The target was the WKF domain-containing protein from Ditrysia.

Its sequence, as modelled: MMRHLRGRKRRRSHFQNKQRTKKGKKSIRQMKREKFLQRQAEEQAAAKDQLKSQCLSYLSQWKHDKQNWKFMKAKQVWLYKNKFSSTLLPDASWPLLLEYFESAKGNIRNMLLEDAHKVIKKMDEWTEAQSGKDKKEEEAEDSDTEESNKPDSTSYKRARDLIQCLEE

The starting minibinder, 65 residues long: MTLRQFADKVLAEYGDPFMSNEQLAREVTRHYIAENGGASRDEVFRSAYRMMREDEEANAGLAAQ

Predicted structure:
Amino acid sequence: MMRHLRGRKRRRSHFQNKQRTKKGKKSIRQMKREKFLQRQAEEQAAAKDQLKSQCLSYLSQWKHDKQNWKFMKAKQVWLYKNKFSSTLLPDASWPLLLEYFESAKGNIRNMLLEDAHKVIKKMDEWTEAQSGKDKKEEEAEDSDTEESNKPDSTSYKRARDLIQCLEE
Amino acid sequence: MTLRQFADKVLAEYGDPFMSNEQLAREVTRHYIAENGGASRDEVFRSAYRMMREDEEANAGLAAQ
């Protein structure tokens, strides 16, 4: 008598479901690689937040806890690198950073002014391209990408502040 | 470009806030030797480290009022 295959034929459906489940489920190697990549990304984000926190604390200590503050070149470099980022250097911290840069000694003063003038030059070029195109050269072609070439408002304001503060 | 200008550009790109003056000078030296293979590693390192110390000395008393 033939065996009742209703339950056992599910092995072949089950094999297809297994294959579909296997294709729908990632392999063990794929899951391990994805877990590794996710953990790596989480560690990088945490490290980035720690760097920001340390550098903002360095700046705050310079103003408010002078007895425990000492100059650290690496932290000044981070502040310099991120001076135009409202994400990494919040607007609330900008007046303090500007005061800090005004007090700073060394080549950083020249570097700050150079960066600020580059932002101003980009804004002037963008503004000129918008007002009417007497130029027939490369600058007129660059005006096509209006928002990509325009410095954001944070960068422009901070560049103006730097020039005003440091060119004295 | 002077070594000081080179050093400051390297640190702006590759520096890390947890680095010591020694580690910063090592980064500067590594990049400088890569671009100037004939230079003395020891001399570049000593010059870069001196620059880090000079910055430290110049700014040591500049806590805010």

Every structure and outcome you are about to meet is a computed prediction that has not been verified by measurement.

The first variant carried R4F, in the binder's first helix, where Arg4 had rested against the target's Asn107. The predicted verdict was an equivalent binder, so the starting design remained the parent. Phe4 only grazed Asn107, and the binder's Pro17 lost its backbone hydrogen bond to the target's Lys75. The arginine's contact was probably worth little.

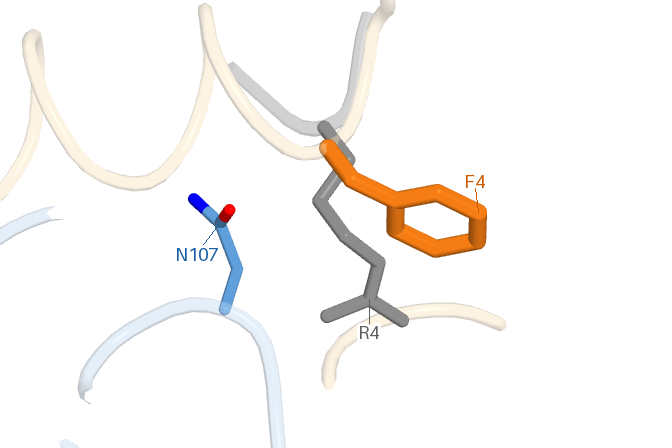
R4F beside the target's Asn107, with the old side chain in gray, the new one in orange and the target in blue. The close-ups each come from a single predicted structure, whose polar contacts are dashed; the description keeps to bonds found in a majority of the models.

Next came L11I with Q65E. Leu11, in the first helix, had leaned on the target's Val77, while Gln65, at the binder's tail, had brushed the target's Lys66. If you made both changes, predicted binding went down, so neither was kept. The model could not place this variant reliably. Isoleucine branches close to the backbone and may have fitted the helix less well, but the two effects could not be separated.

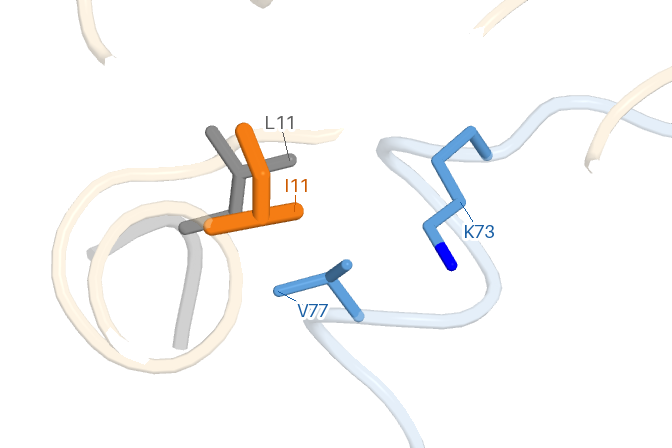
L11I near the target's Lys73 and Val77, with the variant laid onto the parent's pose.

A12L and F18P also came together. Ala12, in the first helix, had sat against the target's Tyr80, and Phe18, in the following loop, against the target's Gln50, Leu51 and Gln54. This variant was predicted to associate far less readily than the parent and was dropped. No dependable binding arrangement emerged. Leucine might have crowded a spot suited to alanine, or proline might have distorted the loop.

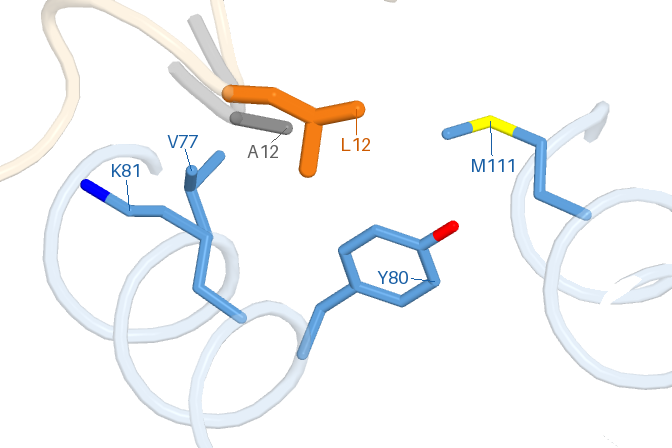
A12L with the target's Val77, Tyr80, Lys81 and Met111.

Another variant paired Q5N with P17E. Gln5, in the first helix, had no lasting contact with the target. Pro17, in the loop, had nestled against the target's Leu51, Cys55 and Trp78, its backbone hydrogen-bonded to Lys75. The computed verdict was an impaired binder, and the parent stood.

Asn5 made no lasting contact either, but the binder now sat differently. Glu17 lay against the target's Lys73, Gln76, Val77, Tyr80 and Ile108, with hydrogen bonds to Gln76 and the backbone of Val77. A charged side chain probably suited proline's greasy niche poorly, and the new contacts evidently did not compensate.

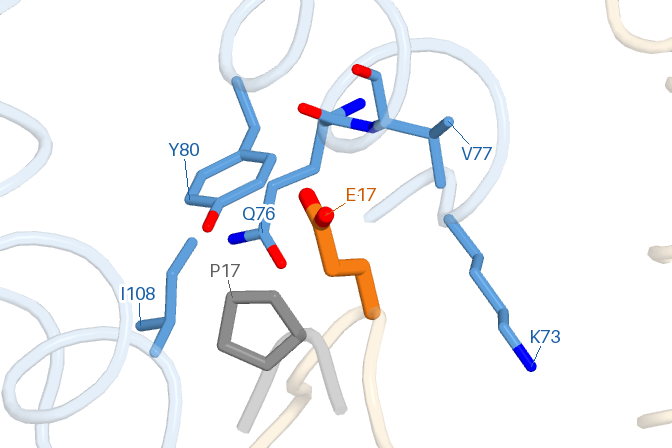
P17E among the target's Lys73, Gln76, Val77, Tyr80 and Ile108, with the parent laid onto the new pose.

Then came D8Y with P17A, again replacing that loop proline. Asp8, in the first helix, had formed a salt bridge with the target's Lys73, hydrogen-bonded to its Asn107 and touched its Met111. With these two changes, modelled binding fell, and the pair was set aside.

Tyr8 spread across the target's Lys73, Val77, Tyr80, Ile108 and Met111 and hydrogen-bonded to Gln76, but the salt bridge was gone. Ala17 touched the target's Leu51 and Lys75 without reaching Cys55 or Trp78. The binder's Lys9 and Met52 also picked up contacts. Losing the charge pair, the proline's fit or both may have outweighed the added packing.

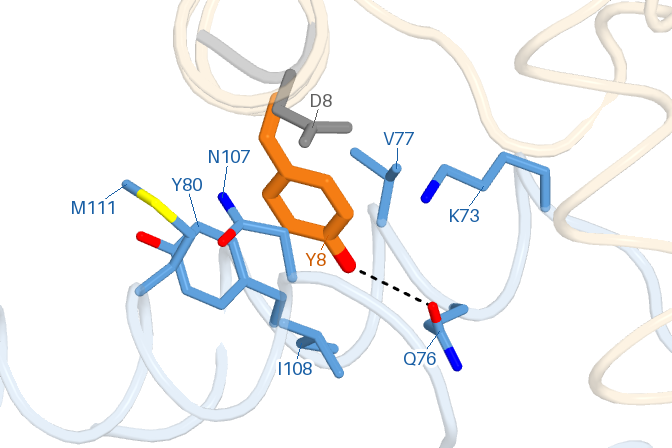
D8Y with the target's Lys73, Gln76, Val77, Tyr80, Asn107, Ile108 and Met111.

In the binder's third helix, E56A was combined with A60P. Glu56 had lain against the target's Phe71, whereas Ala60 had no regular partner. The variant was expected to associate less readily than the parent and was not retained. Its position on the target was uncertain. Alanine could have given up the contact with the ring, and proline, which lacks the backbone hydrogen that helices rely on, could have disturbed the helix.

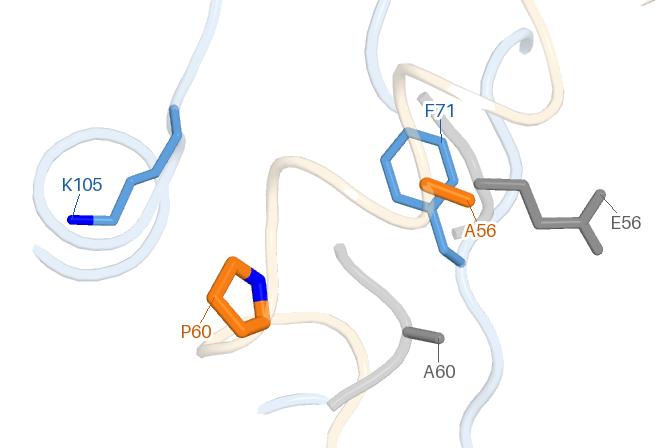
E56A and A60P with the target's Phe71 and Lys105.

G15A and L62Y both fell in loops. Gly15, after the first helix, had made no persistent contact. Leu62, in the tail, had touched the target's Ser103 and made a backbone hydrogen bond to the target's Trp62. The predicted verdict was a greatly improved binder, and this variant became the parent.

The contacts did not explain the gain. Ala15 only skimmed the target's Val77, Tyr62 only skimmed its Lys66, and the binder's Ala63 lost its contact with that lysine. Alanine may have steadied a flexible loop, or tyrosine may have offered a more useful surface, but neither change was tested alone.

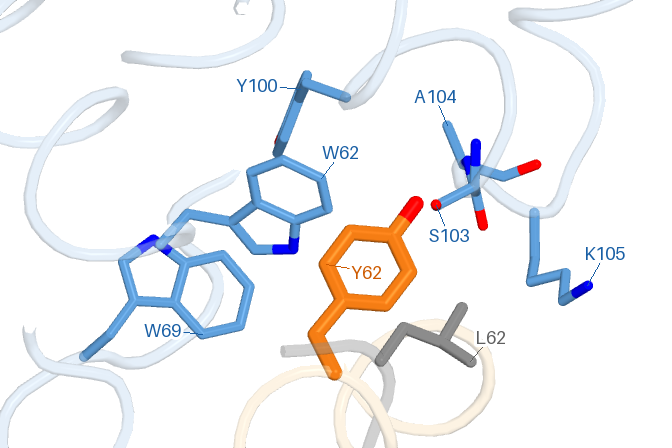
The binder's L62Y with the target's Trp62, Trp69, Tyr100, Ser103, Ala104 and Lys105.

On that parent, A60P was tried by itself, at the third-helix alanine that had no stable contact with the target. If you made this one change, predicted binding dropped steeply, so the alanine stayed. Pro60 scarcely reached the target's Trp69, while its neighbor in the binder, Asn59, stopped pressing against the target's Lys105. Proline probably distorted the helix, which would explain how a position with no contacts of its own could matter so much.

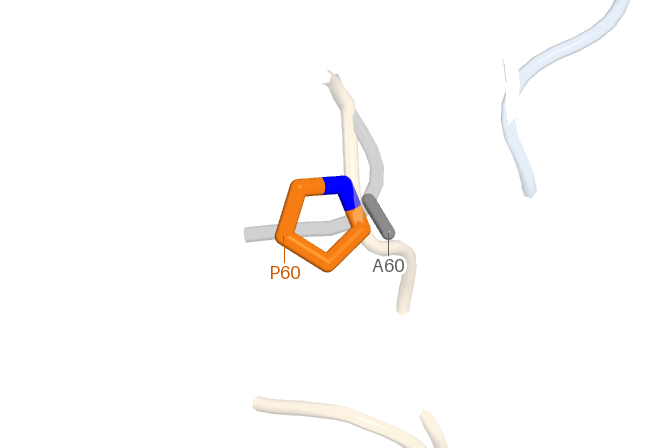
A60P in the binder, with no target residue near enough to be drawn.

F18D took us back to the first loop, where Phe18 in the current parent touched the target's Leu51 and Gln54. This variant was predicted to associate more readily, and it became the parent, with G15A and L62Y carried along.

Asp18 kept only the Leu51 contact, and the binder's Arg4 came away from the target's Asn107. A small polar residue may have suited this site better than a large ring, perhaps helped by the target's nearby Lys75. In this design's model, the binder's Tyr62 lay against the target's Trp62, Trp69, Tyr100 and Ser103 and hydrogen-bonded to Tyr100.

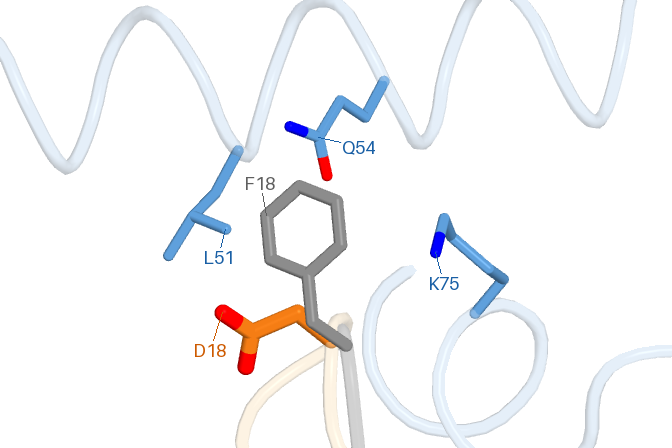
F18D with the target's Leu51, Gln54 and Lys75.

E56D shortened the third-helix glutamate that rested on the target's Phe71, while keeping its charge. The modelled verdict was an impaired binder, and Glu56 was retained. Asp56 hardly reached the ring, and the binder's Asn59 lost both its packing and its hydrogen bond with the target's Lys105. New contacts from the binder's Pro17, Asp55 and Tyr62 did not make up the difference. Glutamate's extra length therefore seemed important for seating this helix.

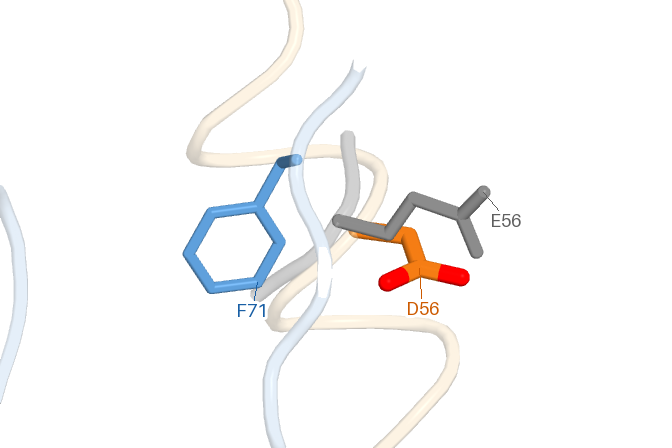
E56D beside the target's Phe71.

A64D put a negative charge in the tail, where the parent's Ala64 had no consistent contact. If you made that change, predicted binding stayed put, and so did the parent. Asp64 merely brushed the target's Lys66. The opposite charges formed no salt bridge, perhaps because the tail was too mobile.

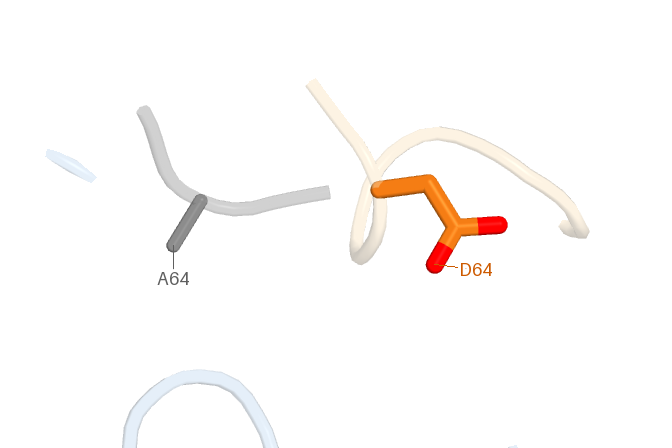
A64D, with the parent laid onto the new pose and no target residue close enough to be drawn.

D18N was then paired with Q65F. The loop's Asp18 had touched the target's Leu51, and the terminal Gln65 had grazed its Lys66. The variant was computed to associate about as readily as the parent and was not adopted.

Asn18 made glancing contacts with the target's Leu51, Gln54, Ala74 and Lys75, and Phe65 found no regular partner. The binder's Asp55 gained packing against the target's Lys73, while its Tyr62 lost packing against the target's Tyr100. Unless the two changes offset each other, position 18 did not seem to require a negative charge.

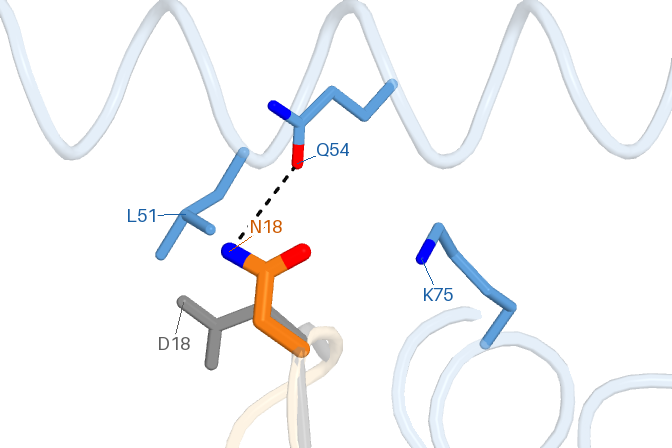
D18N with the target's Leu51, Gln54 and Lys75.

Q65H changed only that terminal glutamine, with its faint touch on the target's Lys66. The prediction was an equivalent binder, leaving the parent in place. His65 did settle against Lys66, and the binder's Asp55 again packed against the target's Lys73. Extra contact at the tip of the tail apparently added little.

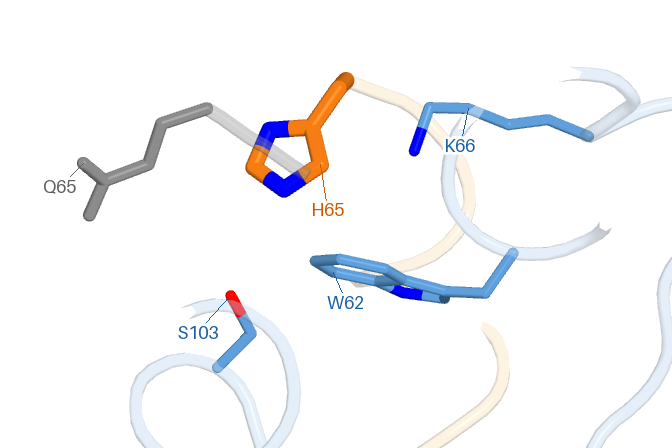
Q65H with the target's Trp62, Lys66 and Ser103, the parent laid onto the new pose.

N59S lay in the third helix. Asn59 had fitted against the target's Phe71 and Lys105 and hydrogen-bonded to the backbone of that lysine. If you put serine there, expected binding went down sharply, so the change was discarded. Ser59 still touched Phe71 but lost both links to Lys105, although the binder's Arg4, Met52 and Asp55 gained contacts. Serine can form hydrogen bonds, but it was probably too short to make this one.

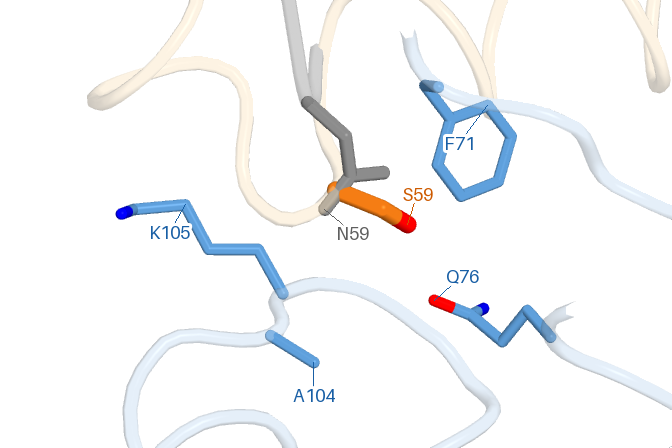
N59S with the target's Phe71, Gln76, Ala104 and Lys105.

D18W came with M52S. Asp18 had rested on the target's Leu51, and Met52, in the third helix, had lightly touched its Lys73. This variant was predicted to associate much less readily than the parent and went no further.

For all its size, Trp18 only grazed Leu51, and Ser52 had no lasting contact. The binder's Arg4 regained the target's Asn107 but came close to the positive charge of its Lys73. Bulk in the loop, loss of the methionine or repulsion between like charges could each have contributed.

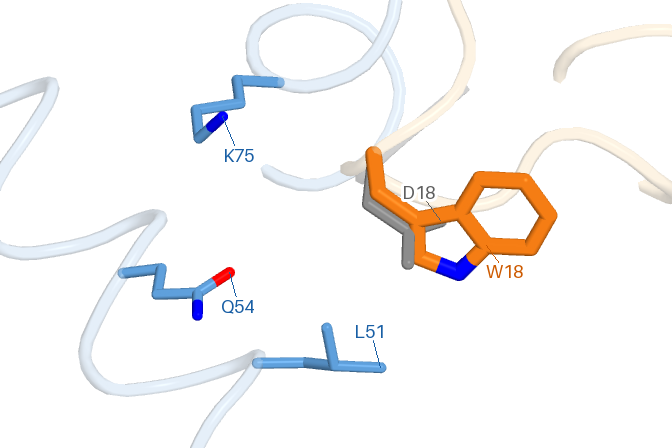
D18W with the target's Leu51, Gln54 and Lys75.

N59T put threonine in place of the asparagine that spanned the target's Phe71 and Lys105. The computed verdict was a severely impaired binder, and Asn59 stayed. Like serine, Thr59 kept the Phe71 contact and lost Lys105, while the binder's Pro17 gained packing against the target's Lys75. Together, the two replacements suggested that a short hydroxyl side chain could not match the reach and geometry of the amide.

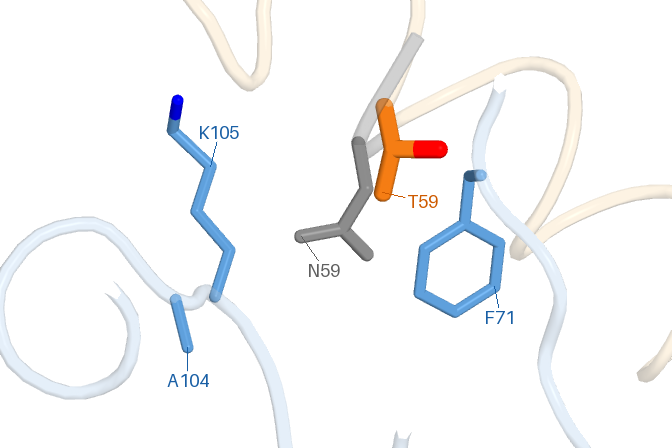
N59T with the target's Phe71, Ala104 and Lys105.

L24K changed the binder's second helix, where Leu24 had lain against the target's Lys73 and Ala74. With lysine there, predicted binding went far down, and the parent was kept. The model gave no trustworthy placement, so I can only infer a reason. The change replaced a hydrophobic contact with a positive charge beside the target's Lys73, and it may also have unsettled the binder's own fold.

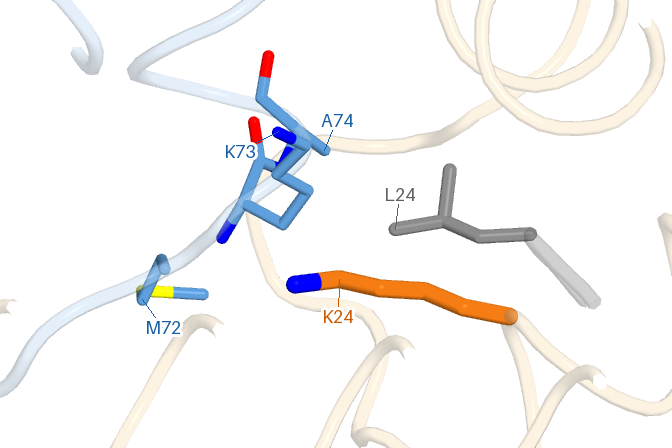
L24K with the target's Met72, Lys73 and Ala74.

The best design overall thus carried G15A, F18D and L62Y. It was predicted to bind far better than the starting design, and its interface was modelled with confidence.

Its sequence: MTLRQFADKVLAEYADPDMSNEQLAREVTRHYIAENGGASRDEVFRSAYRMMREDEEANAGYAAQ

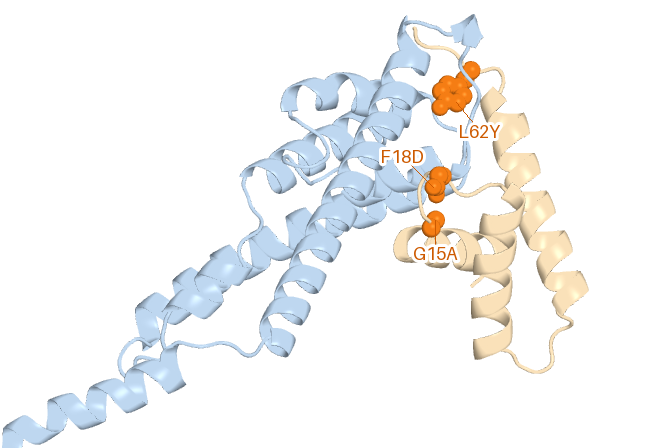
The whole final complex, with the target in pale blue, the binder in pale orange and the side chains changed by G15A, F18D and L62Y as orange spheres.

So what did this target want from a binder? The predictions most clearly favored asparagine at binder position 59, reaching the backbone of the target's Lys105, glutamate at 56, long enough to rest on its Phe71, and hydrophobic leucine at 24, against its Lys73 and Ala74. The favored design also held the target's Lys73 in salt bridges with Asp8 and Asp55, set the small Ala12 against the target's Tyr80, and fitted Pro17 against the target's Leu51, Cys55 and Trp78. The evidence there was thinner, since binder positions 8, 12 and 17 changed only in paired variants, and 55 never changed.

The predictions further favored a small polar residue at binder position 18 and, as a pair, alanine at 15 with tyrosine at 62, whose ring ended up among the target's Trp62, Trp69 and Tyr100. They were largely indifferent to the changes at binder positions 4 and 64 and to histidine at 65. They argued against proline at 60 in the third helix, shorter side chains at 56 or 59, and a positive charge at 24.